# Side-chain swaps in a nanobody against sigma-70

The starting design is a 120-residue nanobody modelled against a mostly helical surface of RNA polymerase subunit sigma-70 from Bacillota.

Target sequence: MRKVDKGVIKDEKSIIKDDLIAQLAIKGATQKFYISLVDDYVSLWQIKNNLIEDIEKRGVSVEYNNGGGQKGYKKNDSIAELNKTNAQMLKILSELGLRGADIKSCDIDDEL

Starting nanobody: QVQLQESGGGLVQAGGSLRLSCAASGSLDNIILMGWYRQAPGKEREFVAGILVYRPIYYADSVKGRFTISRDNDTVYLQMNSLKPEDTAVYYCAAFKYGASNGNDATFYWGQGTQVTVSS

Modelled complex:
Amino acid sequence: MRKVDKGVIKDEKSIIKDDLIAQLAIKGATQKFYISLVDDYVSLWQIKNNLIEDIEKRGVSVEYNNGGGQKGYKKNDSIAELNKTNAQMLKILSELGLRGADIKSCDIDDEL
Amino acid sequence: QVQLQESGGGLVQAGGSLRLSCAASGSLDNIILMGWYRQAPGKEREFVAGILVYRPIYYADSVKGRFTISRDNDTVYLQMNSLKPEDTAVYYCAAFKYGASNGNDATFYWGQGTQVTVSS
Repeated sequence: MRKVDKGVIKDEKSIIKDDLIAQLAIKGATQKFYISLVDDYVSLWQIKNNLIEDIEKRGVSVEYNNGGGQKGYKKNDSIAELNKTNAQMLKILSELGLRGADIKSCDIDDEL
Repeated sequence: QVQLQESGGGLVQAGGSLRLSCAASGSLDNIILMGWYRQAPGKEREFVAGILVYRPIYYADSVKGRFTISRDNDTVYLQMNSLKPEDTAVYYCAAFKYGASNGNDATFYWGQGTQVTVSS
């Protein structure tokens, strides 16, 4: 039970981490190796969001210079990296037998 | 460092109800899961229900819809309705601590257990 602020909405990263760690605890899989894979997942989750933000800012087609002074357009590299990052995140969940977190601030009232 | 005290077990007829209580005391910071496990004779301890502050409640499939976990301050409750003989077991309160301070402190704490017996 955490004694951090009641009623304060925790950041999304912490909620995801706590949910995955709780699922590990339920399975009895709390060795350091498994915990470190959850840390890896959370890090990839942050990278995924940064890549999404880049795609939103620059779009799917970006201007480039080929080094000879010519300009053109190419696919935003973040798209391919986003797909790879998402695939790795799913692979980690699969290896641990975990489900992706339902990112809600609170579900306790569903049981009242 | 965490002390857990269960109460509320007993003998009940099939279809009946019991409410288990677990009072936690000691150093309660960094508990991320509190819940209930059970162990029938000759079987491994298995998860029943668990709760975190402000996040999903977890139930084993075998008790979903029949059991309800809730929390009031440092006390966790398990309301067990529509009890079946296969629910007969020793029920253990559990608290799981996880903190980043000085590394990985992933530790389970257990109560002494309370017997639940469901007669048919």

Numbering is sequential along each chain. The nanobody's Ile32 and Leu33 (CDR1), Phe47 (framework), Leu52 and Tyr58 (CDR2), and Phe96, Tyr98 and Phe108 (CDR3) gather around the target helix bearing Ile21, Ala22, Ala25 and Ile26. Tyr58 also hydrogen-bonds to the target's Asp19.

Every structure here, and every gain, loss or tie, is a computational estimate rather than a measurement. Each design makes swaps in the nanobody and is compared with the parent sequence, the best design up to that point.

## Serine in place of Tyr54

Tyr54, in CDR2, only grazes the target's Asp5. The predicted effect is positive, and this design becomes the parent sequence. Ser54 makes no lasting contact, but the nanobody repositions, so shedding a bulky ring may let it settle better.

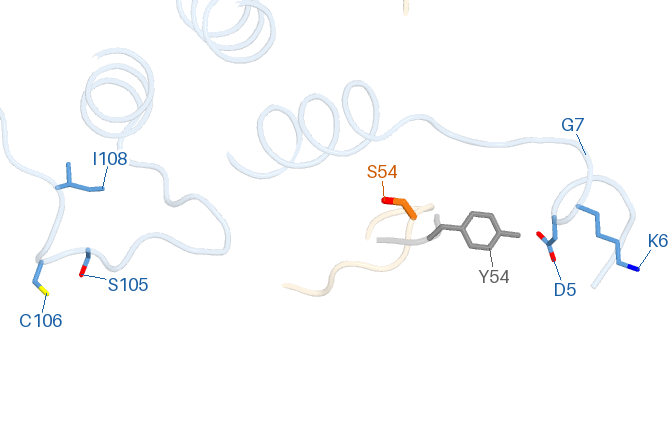
Serine in place of Tyr54 near the target's Asp5, with the old side chain gray, the new one orange and target residues blue. Dashes in these pictures mark polar contacts in a single prediction; the text counts only contacts that most of the models share.

## Asparagine in place of Tyr58

Tyr58 hydrogen-bonds to the target's Asp19 and lies against its Gln23 and Ile26. The swap is predicted to be very harmful, leaving no reliable binding arrangement. Asparagine is probably too short and polar to cover Ile26.

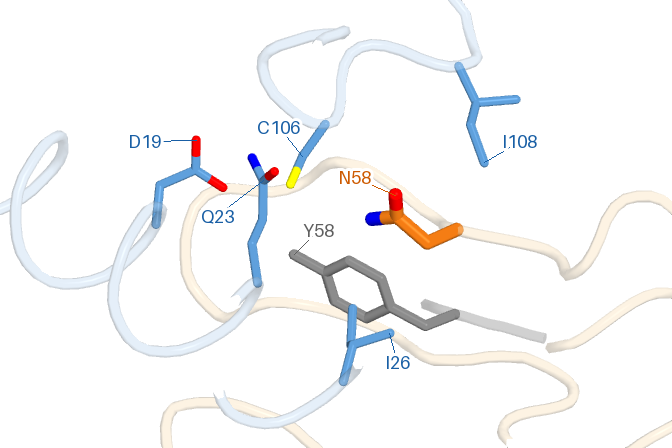
Asparagine in place of Tyr58, with the target's Asp19, Gln23 and Ile26.

## Valine in place of Ile32

Ile32 rests on the target's Asp18 and Ile21. Here the predicted effect is negative. The nanobody moves and Val32 keeps only Asp18, suggesting that isoleucine's extra carbon helps reach the hydrophobic Ile21.

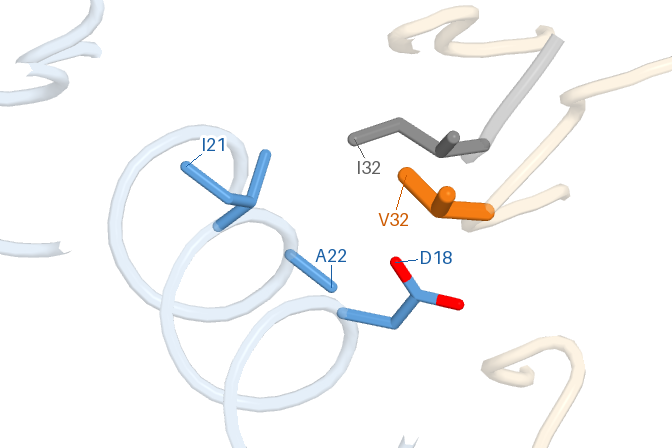
Valine in place of Ile32, with the target's Asp18, Ile21 and Ala22.

## Arginine in place of Tyr58, phenylalanine in place of Tyr98, leucine in place of Phe108

Tyr58 spans the target's Asp19, Gln23 and Ile26, Tyr98 meets its Lys17, Ile21 and Ile35, and Phe108 covers its Ala25. Together the swaps are predicted to be strongly harmful. No dependable complex emerges, and this design alone cannot assign the blame.

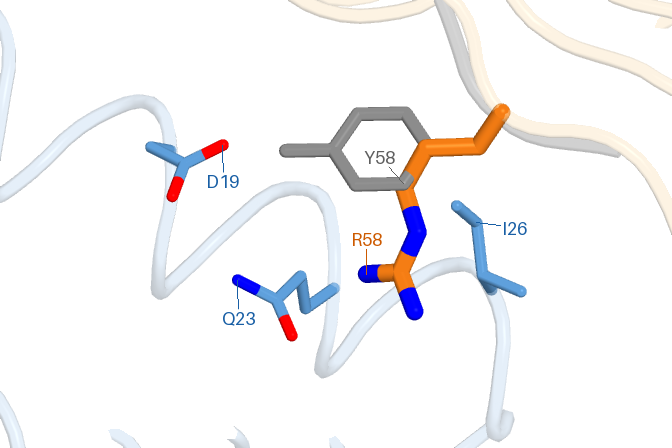
Arginine in place of Tyr58, overlaid on the parent complex with the target's Asp19, Gln23 and Ile26.

## Leucine in place of Phe108

This time only the ring over the target's Ala25 changes. The predicted effect is strongly negative, with no credible placement. Alanine offers just a methyl group, which a broad ring may cover better than leucine. This swap could account for the previous result by itself.

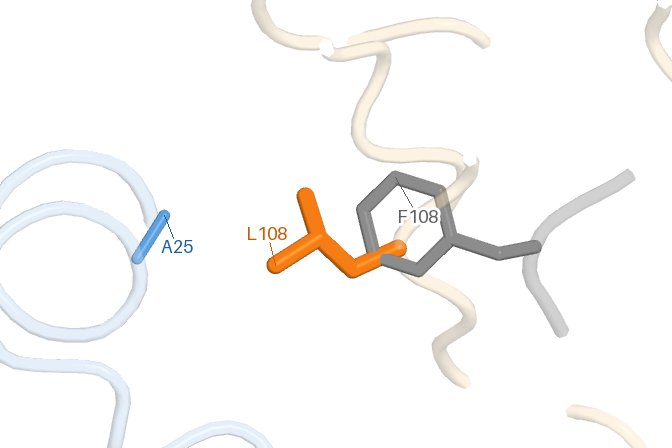
Leucine in place of Phe108, with the target's Ala25.

## Histidine in place of Tyr58, tyrosine in place of Phe96, tryptophan in place of Phe108

Tyr58 bonds to the target's Asp19, Phe96 touches its Ile21, Ala25 and Thr30, and Phe108 shares Ala25. The trio is predicted to be harmless, about level with the parent sequence, which is retained. In a shifted complex, His58 loses the bond but holds the target's Gln23 and Ile26, while Tyr96 and Trp108 touch only Ala25. Keeping rings at all three positions may preserve enough coverage.

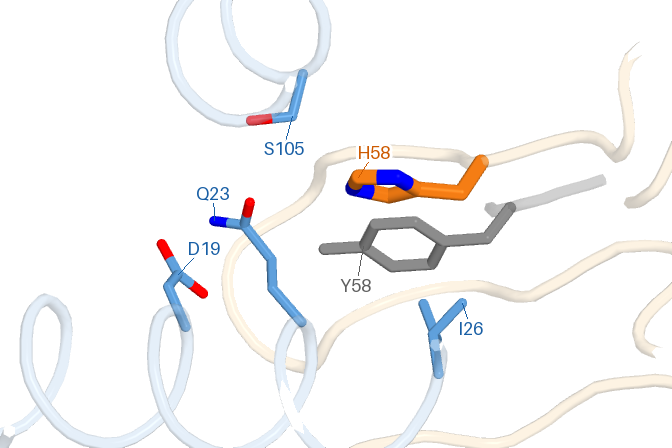
Histidine in place of Tyr58, with the target's Asp19, Gln23 and Ile26.

## Tyrosine in place of Ile32, phenylalanine in place of Leu52, glycine in place of Tyr58

Ile32 contacts the target's Asp18 and Ile21, Leu52 its Asp19 and Ala22, and Tyr58 its Asp19, Gln23 and Ile26. The predicted effect is severely negative, and the nanobody cannot be placed reliably. Crowding by two new rings, the missing side chain at 58, or both could be responsible.

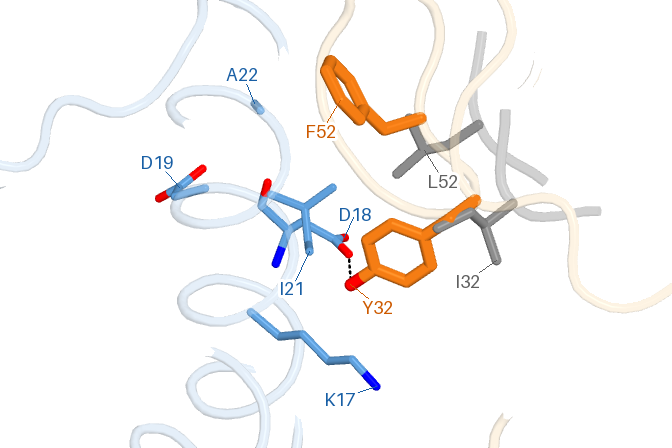
Tyrosine in place of Ile32 and phenylalanine in place of Leu52, with the target's Asp18, Asp19, Ile21 and Ala22.

## Leucine in place of Tyr58

Tyr58 offers the target both a hydroxyl for Asp19 and a ring for Gln23 and Ile26. Leucine is predicted to be harmful. As the nanobody shifts, Leu58 leaves all three for the target's Cys106, while the nanobody's Val53 picks up the target's Asp18. Hydrophobicity alone seems insufficient at 58.

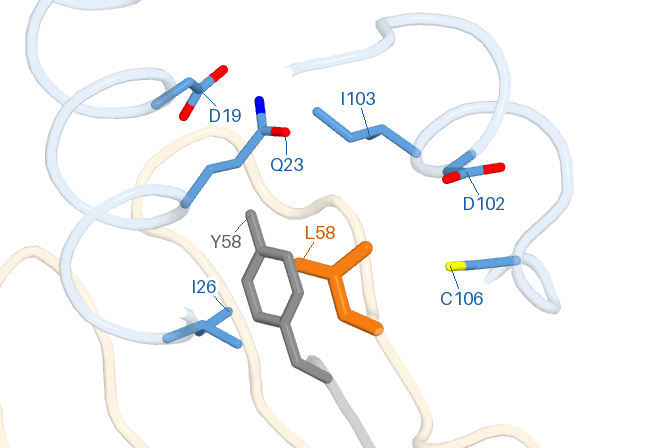
Leucine in place of Tyr58, with the target's Asp19, Gln23, Ile26 and Cys106.

## Serine in place of Phe96

Phe96 bridges the target's Ile21, Ala25 and Thr30. The predicted effect is large and negative, with no trustworthy complex. A small polar side chain probably leaves this mostly nonpolar patch uncovered.

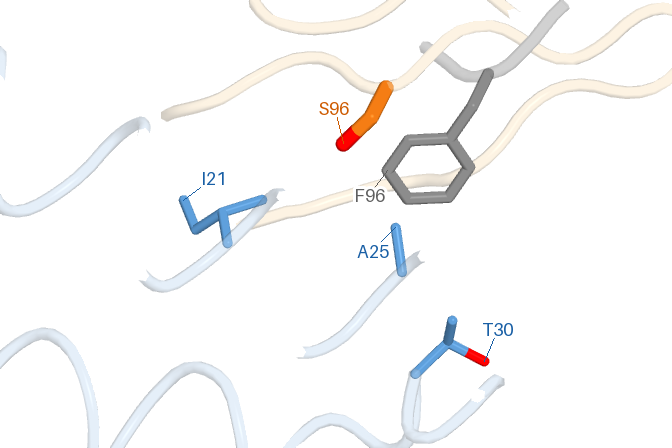
Serine in place of Phe96, with the target's Ile21, Ala25 and Thr30.

## Arginine in place of Tyr58

This swap, now made alone, removes the tyrosine touching the target's Asp19, Gln23 and Ile26. It is predicted to be harmful. The complex rearranges and Arg58 keeps only Ile26, forming no salt bridge with Asp19. Its broad charged tip may fit poorly here.

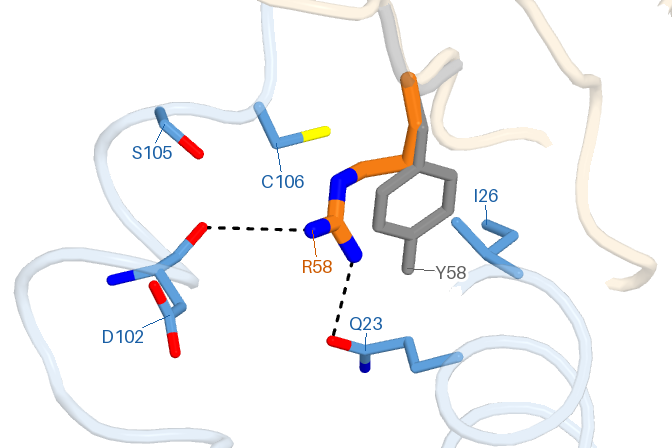
Arginine in place of Tyr58, with the old binder overlaid on the new complex near the target's Gln23 and Ile26.

## Valine in place of Tyr98

Tyr98 stretches across the target's Lys17, Ile21 and Ile35. The predicted effect of valine is negative. With the nanobody displaced, Val98 touches only Ile21 and is probably too short to reach the others.

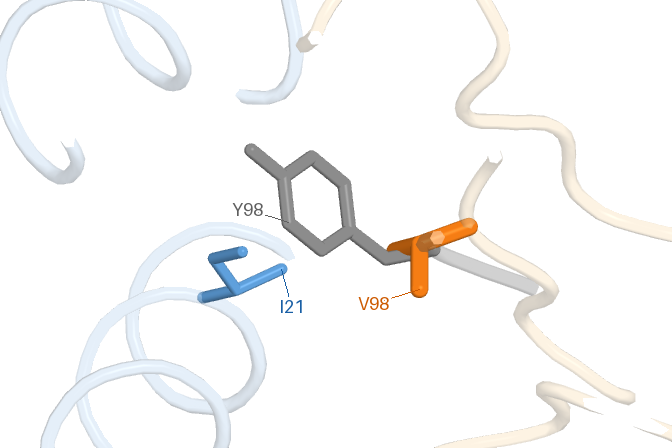
Valine in place of Tyr98, with the old binder overlaid on the new complex near the target's Ile21.

## Serine in place of Pro56, leucine in place of Ile57, aspartate in place of Ala100

In CDR2, Pro56 brushes the target's Asp19. Neither its neighbour Ile57 nor Ala100 in CDR3 has a stable contact. The combination is predicted to be helpful and becomes the parent sequence.

Ser56 and Leu57 remain marginal, while Asp100 forms a salt bridge with the target's Lys17. In the adjusted complex, Ser54 hydrogen-bonds to the target's Asp19 and Tyr58 to its Gln23. Charge pairing is a plausible contributor, but no swap is isolated.

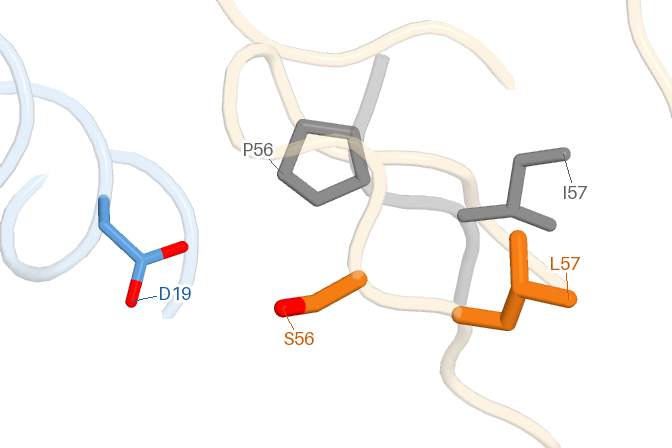
Serine in place of Pro56 and leucine in place of Ile57, with the target's Asp19.

## Phenylalanine in place of Tyr98

Tyr98 still lies against the target's Lys17, Ile21 and Ile35, and this swap removes only its hydroxyl. The predicted effect is sharply negative, with no convincing arrangement. The hydroxyl has no identified hydrogen bond, so the contacts do not explain the loss.

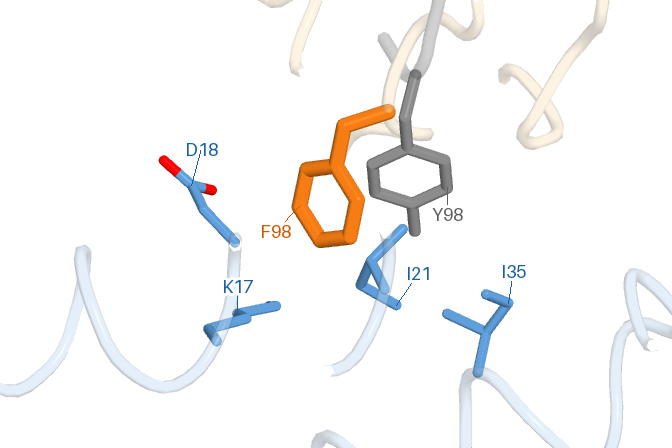
Phenylalanine in place of Tyr98, with the target's Lys17, Asp18, Ile21 and Ile35.

## Asparagine in place of Ser54, tryptophan in place of Tyr58, aspartate in place of Phe96

Ser54 bonds to the target's Asp19, Tyr58 engages its Gln23 and Ile26, and Phe96 covers its Ala25 and Thr30. This set is predicted to be very harmful and yields no dependable complex. Putting a charge on the patch under Phe96 is one suspect among the three.

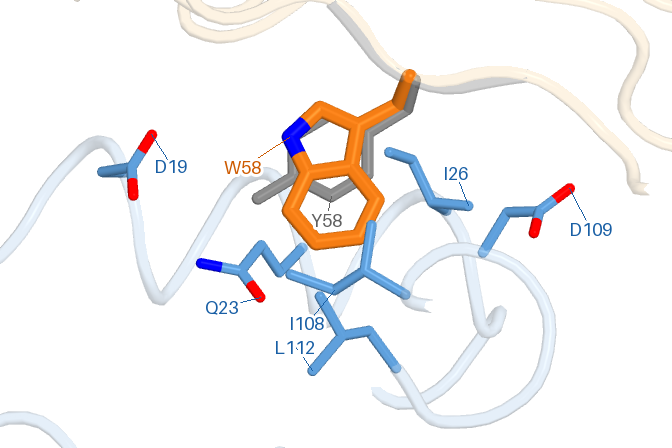
Tryptophan in place of Tyr58, overlaid on the parent complex with the target's Asp19, Gln23 and Ile26.

## Aspartate in place of Ser56, valine in place of Tyr98, lysine in place of Phe108

Ser56 skims the target's Asp19, Tyr98 meets its Lys17, Ile21 and Ile35, and Phe108 covers its Ala25. The predicted effect is strongly negative, and placement becomes uncertain. Losing two rings and bringing an acid near Asp19 could each contribute.

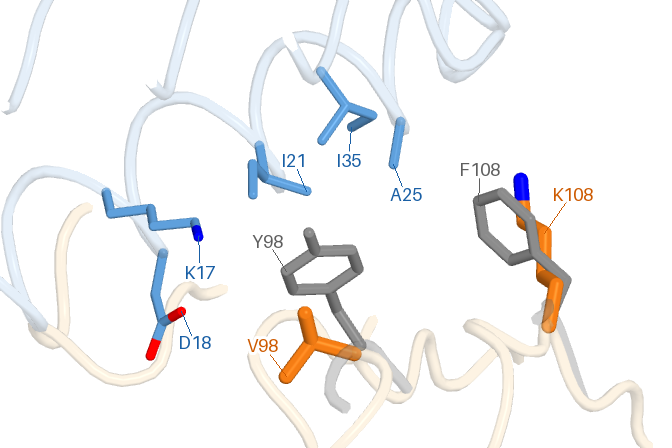
Valine in place of Tyr98 and lysine in place of Phe108, overlaid on the parent complex with the target's Lys17, Ile21, Ala25 and Ile35.

## Lysine in place of Tyr58

Tyr58 now hydrogen-bonds to the target's Gln23 and rests against both that residue and Ile26. Lysine is predicted to be helpful, and this design becomes the parent sequence.

Lys58 retains both neighbours but not the bond. As the nanobody resettles, the backbones of Val53 and Ser54 hydrogen-bond to the target's Asp19. Leu52 trades the target's Ala22 for Gln23, and Phe96 loses the target's Thr30. A slim, flexible chain may preserve coverage while letting CDR2 seat better. Arginine was tried in an earlier parent sequence, so the two are not directly comparable.

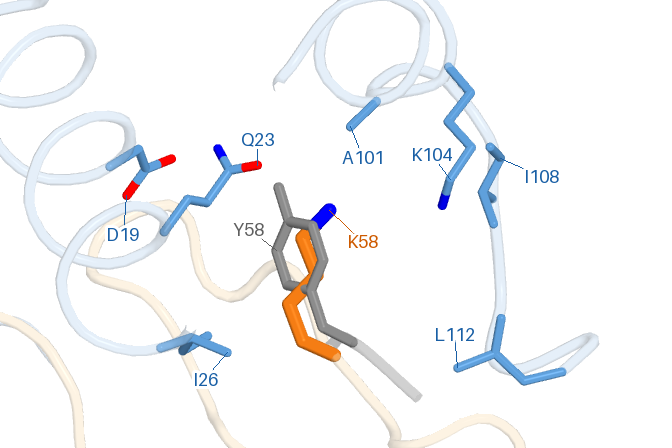
Lysine in place of Tyr58, with the target's Asp19, Gln23 and Ile26.

## Threonine in place of Leu57

Leu57 lightly touches the target's Asp110 and Leu112. The predicted effect is neutral, and the parent sequence stays. The complex shifts and Thr57 has no lasting contact, suggesting that those touches matter little.

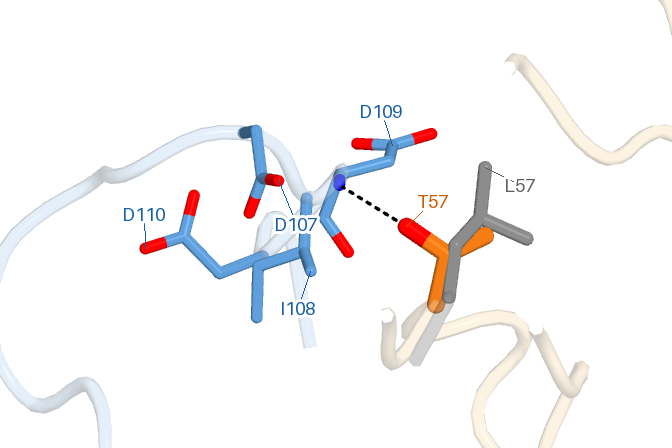
Threonine in place of Leu57, with the target's Asp107 through Asp110.

## Glycine in place of Asn30

Asn30, in CDR1, has no stable target partner. The swap is predicted to be harmless but no improvement, so it is not kept. Despite some repositioning, Gly30 also has no partner, as expected for a peripheral site.

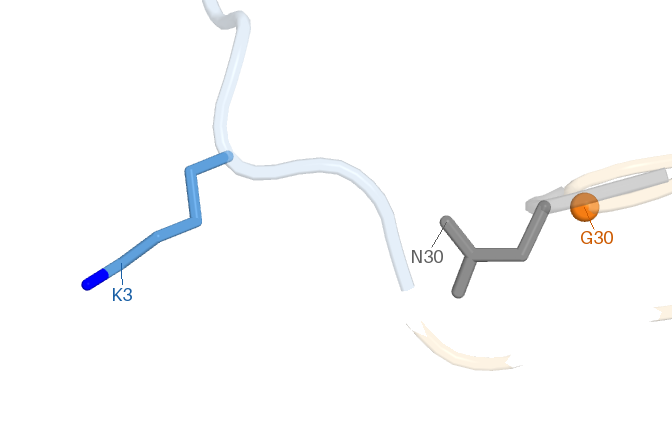
Glycine in place of Asn30, with the target's Lys3.

## Isoleucine in place of Ser54, phenylalanine in place of Tyr59, serine in place of Tyr98

Ser54 bonds to the target's Asp19 through backbone and side chain, Tyr59 in CDR2 has no regular contact, and Tyr98 covers the target's Ile21 and Ile35. The predicted effect is heavily negative.

Ile54 touches Asp19 without bonding, Phe59 remains uninvolved, and Ser98 merely grazes the target's Asp18. The nanobody moves, and Val53 loses its Asp19 bond too. New contacts, including a hydrogen bond from the nanobody's Tyr37 to the backbone of the target's Ala25, apparently cannot offset the combined losses.

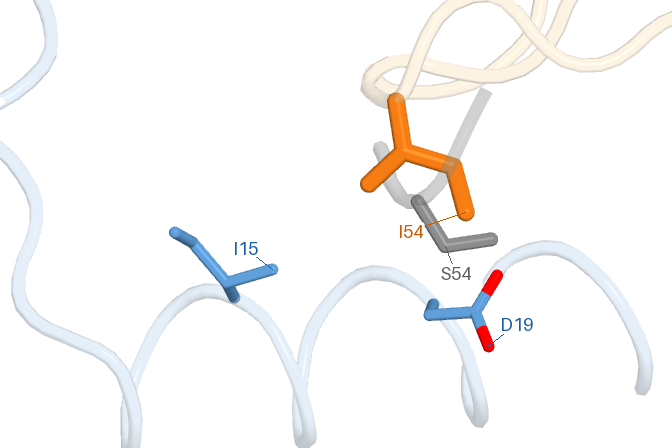
Isoleucine in place of Ser54, with the target's Ile15 and Asp19.

## What this target favors

The best design carries Ser54, Ser56, Leu57, Lys58 and Asp100. It is predicted to be far better than the start, with a moderately confident interface.

Final nanobody: QVQLQESGGGLVQAGGSLRLSCAASGSLDNIILMGWYRQAPGKEREFVAGILVSRSLKYADSVKGRFTISRDNDTVYLQMNSLKPEDTAVYYCAAFKYGDSNGNDATFYWGQGTQVTVSS

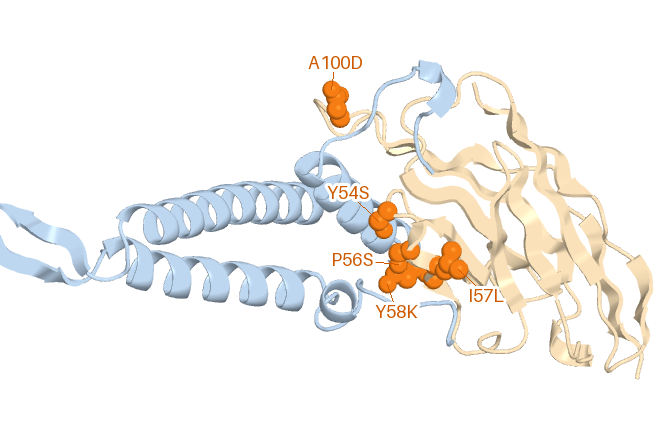
The final complex, with the target pale blue, the binder pale orange and side chains that differ from the start as orange spheres.

The predictions favor hydrophobic coverage of the target's Ile21, Ala25, Ile26 and Ile35. On the nanobody, that means isoleucine rather than valine at 32, aromatic rings at 96 and 108, and specifically tyrosine at 98. Leu33 and Phe47 also cover the target's Ile26 but are never varied.

They also favor a CDR2 that hydrogen-bonds to the target's Asp19, with a small serine at 54 and lysine at 58 lying along the target's Gln23 and Ile26. Nanobody positions 30 and 57 appear tolerant. The role of Asp100 is less certain, since it arrives with other swaps and its salt bridge is not among the final contacts.

The swaps to avoid, according to the predictions, are those that shrink the nanobody's CDR3 rings, remove the hydroxyl of Tyr98, or put asparagine, leucine or arginine at 58.